# A nanobody against a RelE/ParE family toxin

A tyrosine on a helix is the landmark of this binding site. Around it lie aliphatic side chains, a tryptophan from a strand and several acidic residues. The target is a RelE/ParE family toxin from a type II toxin-antitoxin system of Devosia, and the binder is a nanobody of 125 residues.

Target sequence: MQVQWSAFGLDQADLAAAYVAQFNVTAALDLYERFTEGALLLSDRPYIGRTGRVPGTREYVAHPNYIMIYTVHTDRIIIDNIVHSRPEYP

Starting nanobody: QVQLVESGGGVVQTGDSLMLSCTVSGHTSSIYAYGWFRQTPRKQREFVAAILREFSLAIYGNSVKGRFTVSRDNAKNMVYLRMNSLKPEDTAVYFCAVKTSVRGGLKEPEKYNYWGQGTQVTVSS

Here is the predicted structure of the unmutated complex.
């Protein structure tokens, strides 16, 4: 199955990594690696994440502090958002 | 298989600007990052800049920070290096490269899988 990033999803990944980069560039690079590996895993195993709190979405914990929000389609998954795991996410 | 072709090298004067281009073709969906490296005859290949294909993170070697900017256009499969405030020390053959592995550092040339042929940049005093 193919993986696709929405424009919003890419922007949110960049915002998360930019925030982390202010404190530790190496940690920001690790975060991008985790998002990329997470997307590849989801393309192979699209149902490994749990059903998301927003109807129609699924959730994959890519990092203790960051959740990838995605949707599964006929021929692809779309990474729709990256959210901080606590406490603002519903 | 990924193929890379650099262009835009030449002879310029100290203080000038120059933009290098890298045309990327083949299996581009496997690319994690692009890198620019440079080499002089007496030194090992030096890291210049890298940029992620899907994300906006770019990193730079200390000797070029603030003067050089790496960018890419994924729709055209192009990678660019804008070089401002050029110095004689920037004289080198410049190579673009592709990293397909996600892990490993962006500054290590041995982590890059595919390389262009290089383009000469010469900065006169």
């Amino acid at each position: 199955m193919q993986v696709q990033w929405s424009a919003f999803g890419l922007d949110q990944a960049d915002l998360a990594a930019a925030y982390v980069a202010q404190f530790n560039v190496t940690a920001a690079l690790d975060l991008y690696e985790r998002f990329t590996e997470g997307a590849l895993l989801l393309s192979d195993r699209p149902y490994i994440g749990r059903t998301g709190r927003v109807p129609g979405t699924r959730e994959y914990v890519a990092h203790p502090n960051y959740i990838m929000i995605y949707t599964v389609h006929t021929d692809r998954i779309i990474i729709d958002n990256i959210v901080h795991s606590r406490p603002e996410y519903p | 298989q990924v193929q890379l072709v650099e262009s835009g090298g030449g002879v310029v004067q100290t203080g000038d600007s120059l933009m290098l281009s890298c045309t990327v073709s083949g299996h581009t969906s496997s690319i994690y990052a692009y890198g620019w490296f440079r080499q002089t005859p007496r030194k090992q290949r030096e890291f210049v800049a890298a940029i992620l294909r899907e994300f906006s993170l770019a990193i730079y070697g200390n000797s070029v920070k603030g003067r050089f900017t790496v960018s890419r256009d994924n729709a055209k499969n192009m990678v660019y290096l804008r070089m401002n405030s050029l110095k004689p020390e920037d004289t080198a053959v410049y190579f673009c490269a592709v990293k397909t592995s996600v892990r490993g550092g962006l500054k290590e040339p041995e982590k890059y899988n595919y390389w262009g042929q290089g383009t000469q940049v010469t900065v006169s005093s």

Nothing here has been assayed: all structures and effects on binding are a model's predictions. Residues are numbered sequentially along each chain, not by an antibody scheme.

The starting nanobody uses all three of its binding loops. In CDR2, Leu52, Phe55 and Leu57 gather around target Tyr32, while Ser56 hydrogen-bonds to target Asp14. In CDR3, Val102 and Arg103 meet an acidic helical face. In CDR1, the binder's own Tyr32 rests against target Thr36. Each variant is built from the best design so far, called the parent sequence, and compared with it.

## CDR2 near target Leu10 and Asp14

Consider Glu54Tyr + Leu57Ile. Relative to the parent sequence, predicted affinity is sharply lowered. Binder position 54 only grazes target Leu10 with either side chain, and isoleucine at 57 meets target Leu29 and Tyr32 as leucine does. Elsewhere, binder Phe55 gains contact with target Asp14 and binder Leu106 with target Leu29, while binder Arg103 stops lying against target Glu37. These small shifts do not explain so large a loss, and neither change can be singled out.

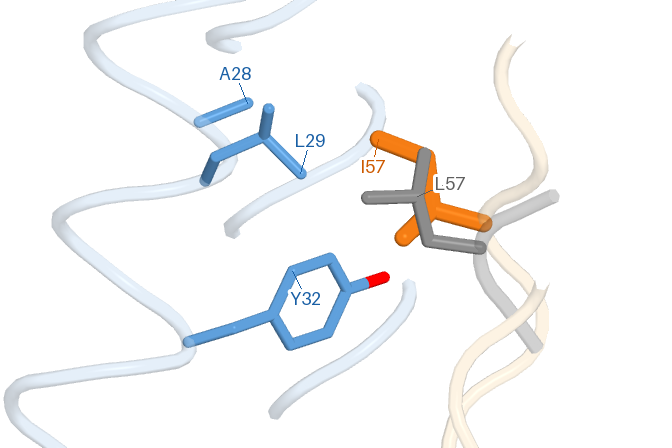
Leu57Ile beside target Ala28, Leu29 and Tyr32, with the old side chain in gray, the new one in orange and target residues in blue. Throughout, dashed lines are the polar contacts of just the one model drawn; the text goes by what most predictions agree on, which may be fewer bonds.

For Ser56Asp, the predicted verdict is a loss. Serine hydrogen-bonds to target Asp14 through its side chain, alongside a backbone bond. Aspartate keeps only the backbone bond and brings one negative charge close to another. Exchanging a hydrogen-bond donor for a repelling carboxylate is the likely cost.

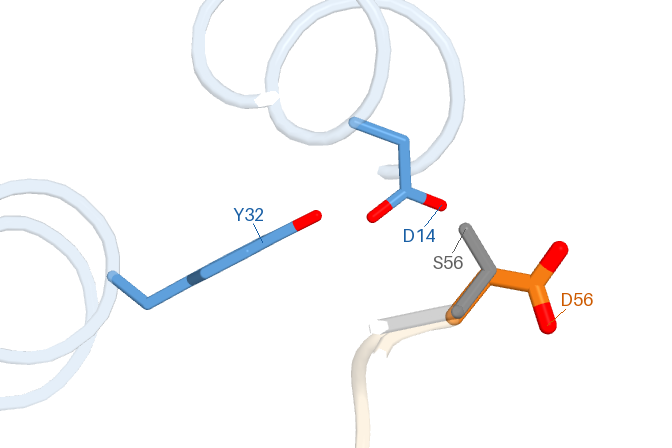
Ser56Asp with target Asp14 and Tyr32.

## CDR3 and the acidic helix

Carrying Arg103Thr + Leu106Ala, the nanobody is predicted to bind worse than the parent sequence. Binder Arg103 forms salt bridges with target Asp30, Glu33 and Glu37 and lies along both glutamates, although it also approaches the positive target Arg34. The short, neutral threonine finds no lasting partner. The nanobody takes a different pose, in which position 106 trades a glancing contact with target Leu29 for a backbone-to-backbone hydrogen bond with target Ala21. The lost salt bridges are a plausible cause, but the two changes are not separated.

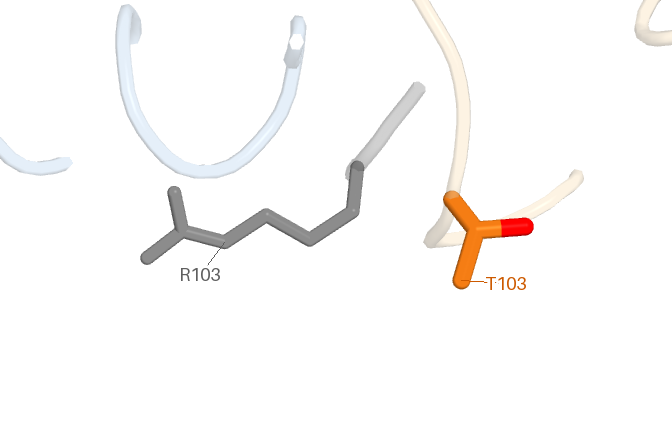
Arg103Thr with the old binder laid onto the new pose, where no target residue is near enough to be drawn.

A quick look at Gly104Phe: it seems to hurt predicted binding badly. The binder's glycine only brushes target Glu33, yet with phenylalanine there the nanobody cannot be placed reliably. The loop may need glycine's small size or its unusual backbone freedom, so a residue with little contact is not necessarily free to change.

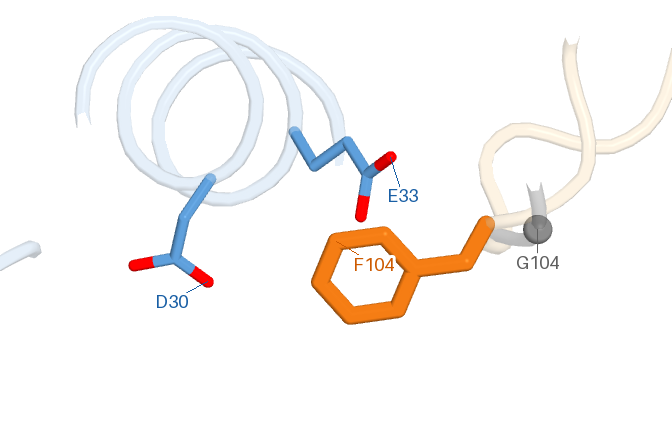
Gly104Phe with target Asp30 and Glu33.

## The nonpolar contacts of CDR2 and CDR3

Consider Phe55Leu. Computed affinity falls far below that of the parent sequence. The binder's phenylalanine ring nestles among target Trp5, Leu10, Ala13 and Tyr32, whereas the leucine variant has no dependable binding pose. Leucine is also hydrophobic, which suggests that this patch needs the reach and flat face of a ring.

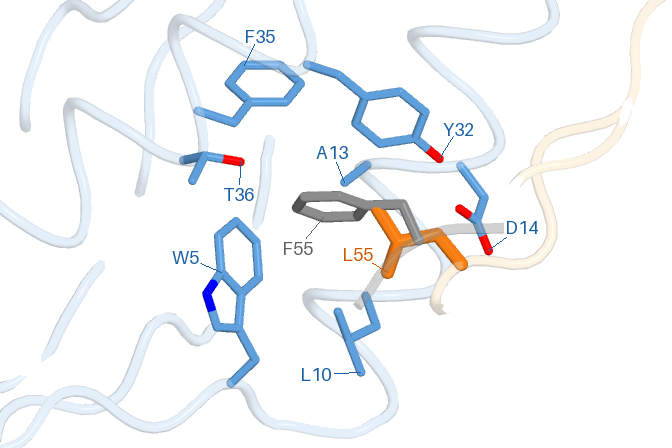
Phe55Leu among target Trp5, Leu10, Ala13, Asp14, Tyr32, Phe35 and Thr36.

For Val102Thr, the modelled verdict is a large loss. Binder Val102 sits against target Glu33, Thr36 and Glu37, and with threonine the placement of the nanobody becomes uncertain. The two side chains have nearly the same shape, with a hydroxyl replacing a methyl. Valine probably covers the carbon portions of these polar neighbours, where a hydroxyl would shed water without adequate compensation.

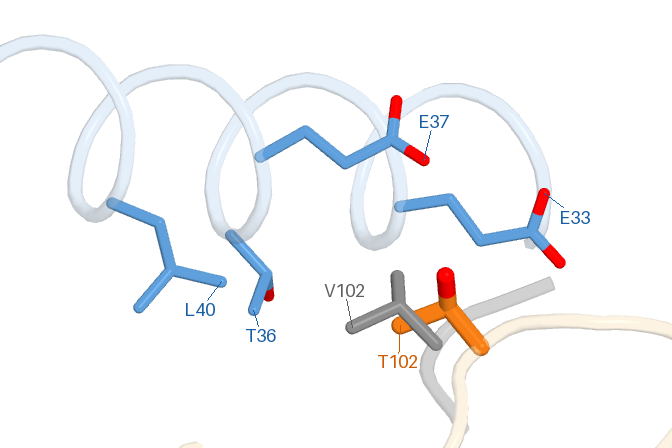
Val102Thr, laid onto the earlier design's pose, with target Glu33, Thr36, Glu37 and Leu40.

Carrying Phe55Asn, the nanobody is expected to bind far worse than the parent sequence. The ring that joins target Trp5, Leu10, Ala13 and Tyr32 gives way to a small polar amide, and no trustworthy complex emerges. As with leucine, the likely problem is the missing aromatic surface.

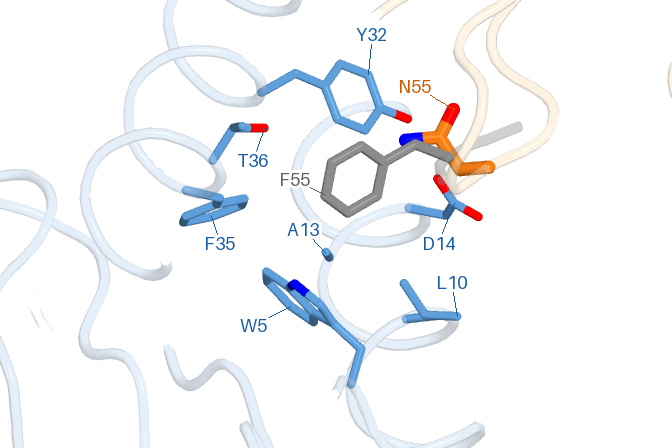
Phe55Asn, laid onto the earlier design's pose, with target Trp5, Leu10, Ala13, Asp14, Tyr32, Phe35 and Thr36.

## Around target Glu33, Leu29 and Leu10

A quick look at Arg103Asn + Gly104Asn: the pair seems to hurt predicted binding. At binder position 103, the salt bridges dwindle to a faint contact with target Glu33. Binder Asn104 merely skims target Leu29, Asp30 and Glu33. Neutral amides apparently cannot replace a long cation here, although losing the glycine may also contribute.

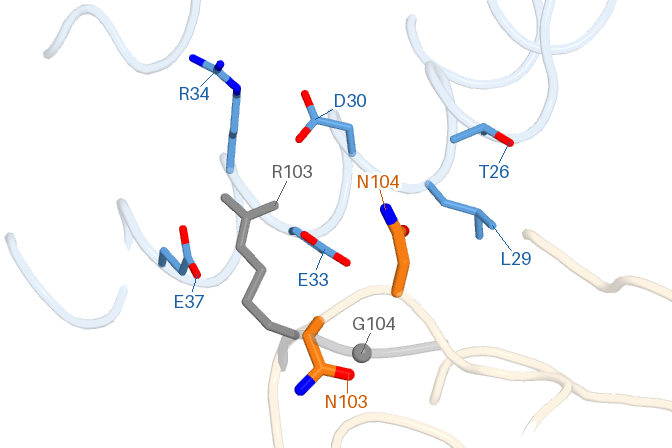
Arg103Asn + Gly104Asn with target Thr26, Leu29, Asp30, Glu33, Arg34 and Glu37.

Consider Gly104Gln + Leu106Arg. Predicted affinity is greatly lowered. In the parent sequence these positions lightly touch target Glu33 and Leu29, respectively, and the variant's pose is too uncertain to give new contacts. Adding positive charge near an acidic surface is evidently no guarantee of a gain. The result fits a need for glycine at 104 without isolating it.

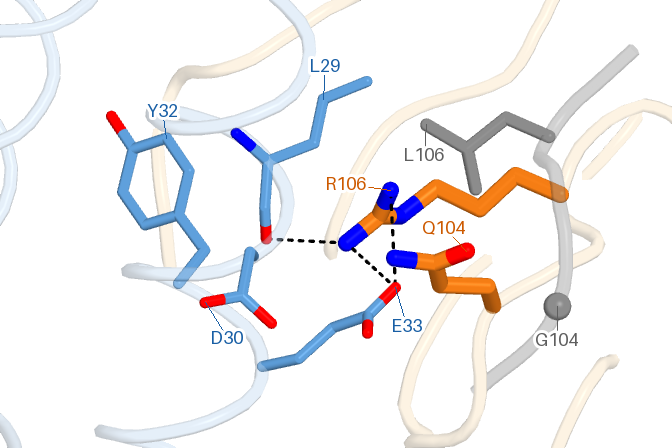
Gly104Gln + Leu106Arg with target Leu29, Asp30, Tyr32 and Glu33.

For Glu54Gln + Leu106Tyr, the predicted verdict is a gain. Both binder positions go from marginal to firm contact. Gln54 settles against target Leu10, while Tyr106 lies against target Leu29 and hydrogen-bonds to target Glu33. Binder Gly104 also gains a backbone hydrogen bond to that glutamate. A neutral amide may suit a leucine neighbour better than a carboxylate does, and tyrosine offers both a ring and a hydroxyl to a mixed surface. The credit belongs to the pair, and both changes enter the parent sequence.

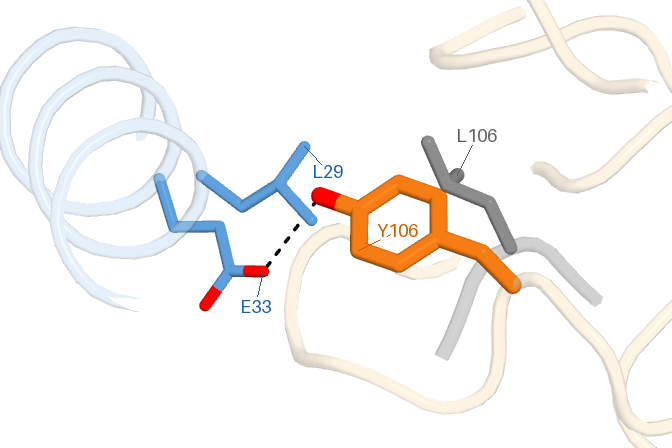
Leu106Tyr with target Leu29 and Glu33.

## Around target Tyr32 and Thr36

Carrying Leu52Pro, the nanobody is predicted to bind better than the parent sequence. Proline touches target Tyr32 as leucine does, so the differences lie among its neighbours. Binder Ser56 and Leu57 gain backbone hydrogen bonds to target Tyr32, Leu57 shifts from target Leu29 to Ala21, and binder Tyr106 loses its packing against target Glu33 while keeping the hydrogen bond. Proline restricts the backbone and may hold CDR2 in a shape that fits the site. This change is carried forward.

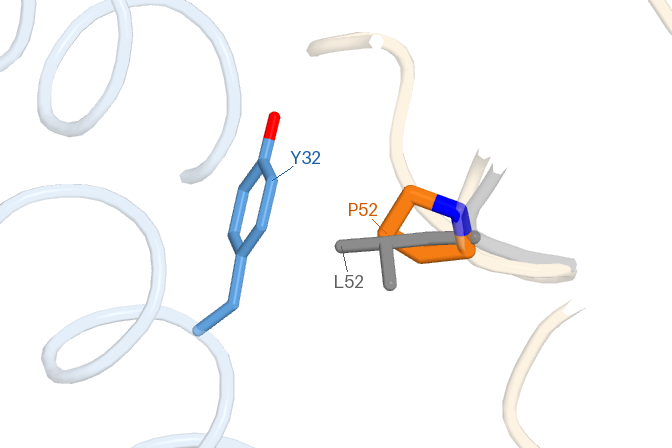
Leu52Pro with target Tyr32.

A quick look at Leu57Ser: it seems to weaken modelled binding severely. The binder's leucine contacts target Ala21 and Tyr32, with a backbone hydrogen bond to the latter. Serine still touches and hydrogen-bonds to that tyrosine but no longer reaches the alanine. Binder Pro52 also parts from target Tyr32, binder Phe55 from target Trp5, and binder Tyr106 loses its bond to target Glu33. Leucine's bulk appears to support the surrounding interface.

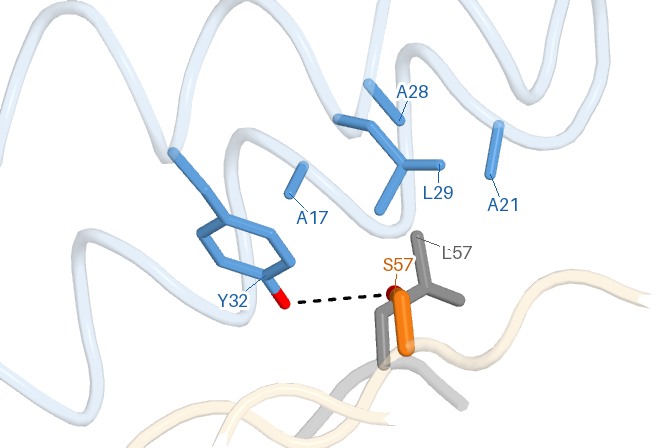
Leu57Ser with target Ala17, Ala21, Ala28, Leu29 and Tyr32.

Consider Tyr32Ser in the binder's CDR1. Predicted affinity drops steeply from that of the parent sequence. The tyrosine leans on target Thr36, whereas serine makes no persistent contact, and the hydrogen bond from binder Tyr106 to target Glu33 disappears. The ring may brace the neighbouring loops as well as touch the target, which would account for the size of the loss.

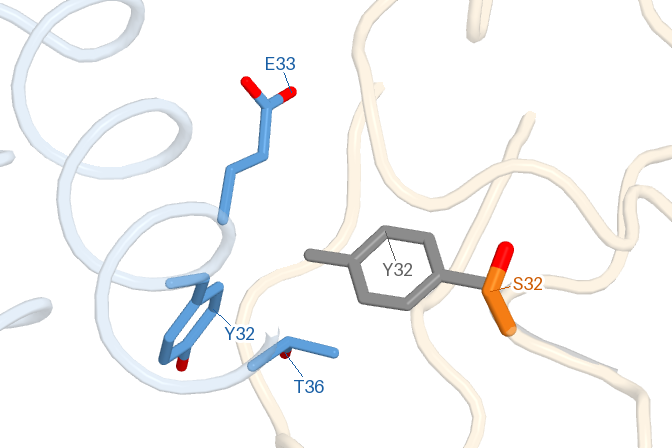
Binder Tyr32Ser with target Tyr32, Glu33 and Thr36.

## CDR3 from target Leu29 to Glu37

For Arg103Phe + Tyr106Met, the computed verdict is a large loss. Binder Phe103 rests on target Glu37 but cannot form salt bridges. Binder Met106 keeps contact with target Leu29 without bonding to Glu33. The backbone bonds from binder Ser56 to target Tyr32 and from binder Gly104 to target Glu33 also go, while binder Leu57 gains contact with target Ala17. Nonpolar side chains seem a poor match for the acidic cluster.

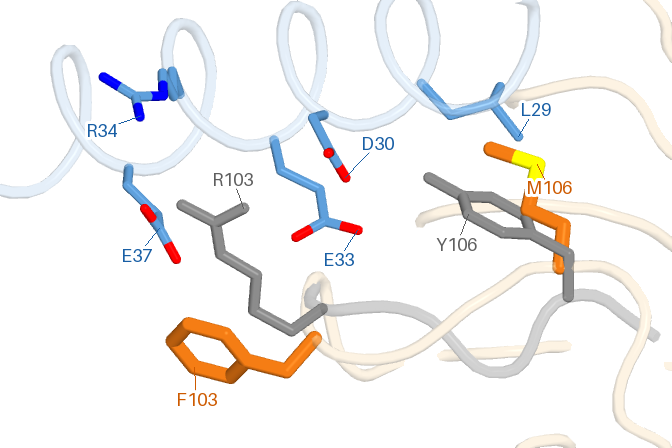
Arg103Phe + Tyr106Met with target Leu29, Asp30, Glu33, Arg34 and Glu37.

Carrying Tyr106His, the nanobody is expected to bind much like the parent sequence, which keeps its tyrosine. Histidine retains the contact with target Leu29 but loses the hydrogen bond to target Glu33, and the same backbone bonds vanish as in the previous variant. Those bonds therefore appear dispensable, which points toward the arginine as the more costly loss in that pair.

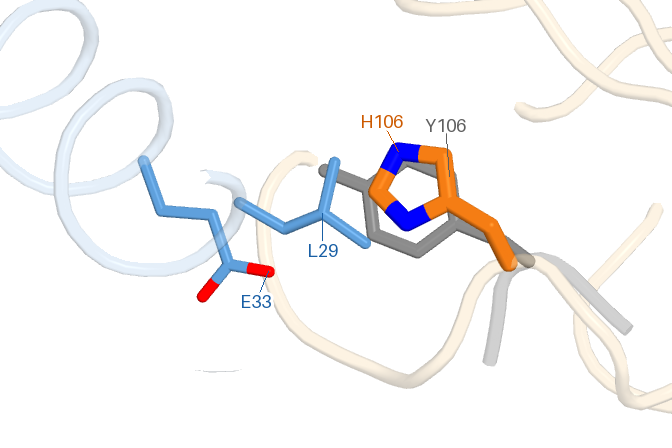
Tyr106His with target Leu29 and Glu33.

## The aromatic contacts and their polar neighbours

A quick look at Phe55Tyr: it seems neutral for predicted binding, and it is not carried forward. The new ring still meets target Leu10, Ala13 and Tyr32, giving up target Trp5 while hydrogen-bonding to target Thr36. Set beside leucine and asparagine, this suggests that the aromatic ring is what matters at binder position 55.

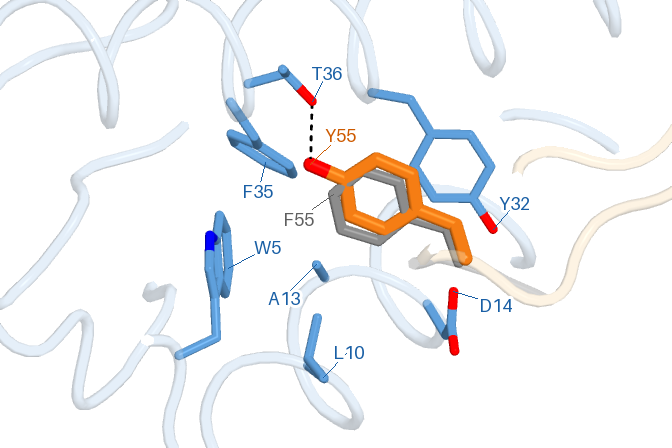
Phe55Tyr among target Trp5, Leu10, Ala13, Asp14, Tyr32, Phe35 and Thr36.

Consider the binder changes Tyr32Leu + Arg103Glu. Relative to the parent sequence, modelled affinity is much lower. The original residues supply the contact with target Thr36 and the salt bridges to target Asp30, Glu33 and Glu37, and the variant has no reliable pose. Glutamate would probably be repelled by those acids, but the missing CDR1 ring could matter too.

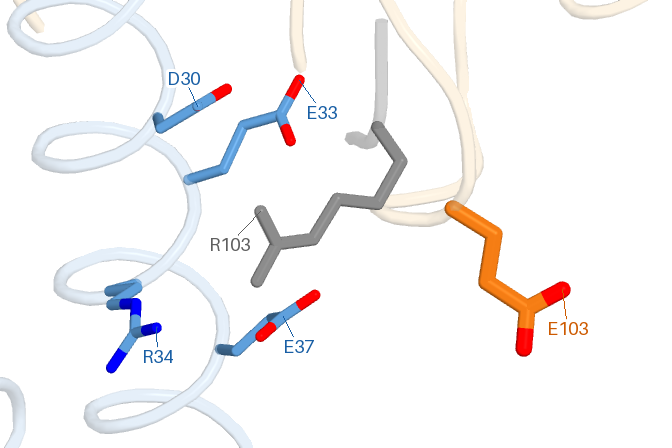
Arg103Glu with target Asp30, Glu33, Arg34 and Glu37.

For Gln54Glu + Phe55Leu, the predicted verdict is a heavy loss. In the parent sequence, binder Gln54 lies against target Trp5 and Leu10, which it shares with binder Phe55. The variant cannot be positioned with any certainty. Phe55Leu alone is very damaging in the starting design, so this result says little about restoring glutamate at 54.

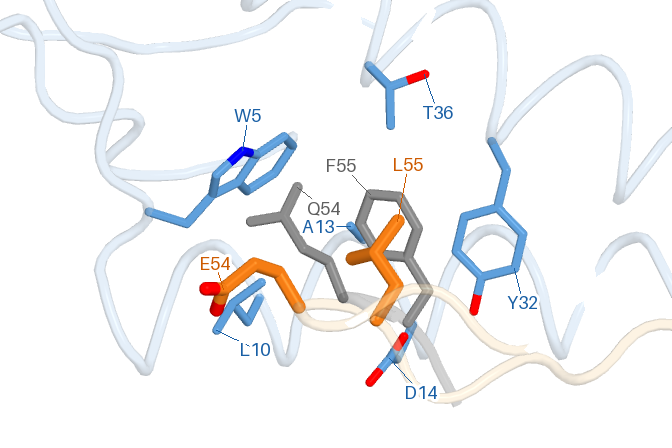
Gln54Glu + Phe55Leu with target Trp5, Leu10, Ala13, Asp14, Tyr32 and Thr36.

## The whole interface

The best design carries Leu52Pro + Glu54Gln + Leu106Tyr. It is predicted to bind far better than the starting nanobody, and its interface is modelled with confidence.

Final sequence: QVQLVESGGGVVQTGDSLMLSCTVSGHTSSIYAYGWFRQTPRKQREFVAAIPRQFSLAIYGNSVKGRFTVSRDNAKNMVYLRMNSLKPEDTAVYFCAVKTSVRGGYKEPEKYNYWGQGTQVTVSS

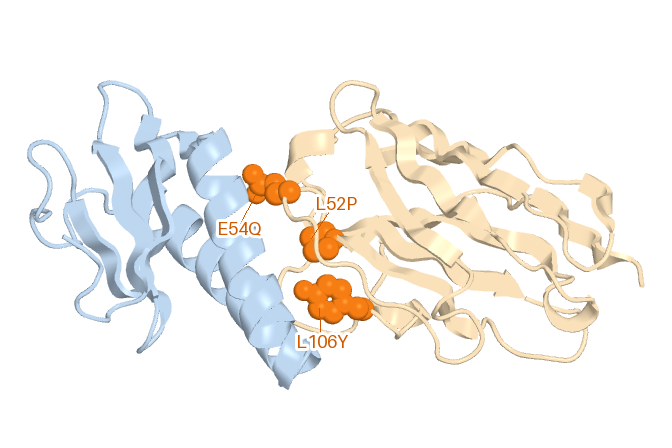
The final complex, with the target in pale blue, the binder in pale orange and the side chains that differ from the start as orange spheres.

The predictions favor a binder that fits nonpolar side chains around target Tyr32 and offers a positive charge to the acidic helix. In CDR2, that means phenylalanine or tyrosine at 55, leucine at 57, proline at 52 and a serine at 56 to hydrogen-bond with target Asp14. Binder Ile59 also contacts target Leu29, though no variant tests it. In CDR1, tyrosine is preferred at 32, against target Thr36.

In CDR3, the predictions favor nonpolar valine at 102, arginine at 103 facing target Asp30, Glu33 and Glu37, and glycine at 104. At 106, tyrosine and histidine serve about equally against target Leu29, with tyrosine's benefit seen only together with neutral glutamine at 54. They disfavor removing the rings at binder positions 32 and 55, placing small polar residues at 57 or 102, enlarging 104, and bringing negative charge up to the target's carboxylates.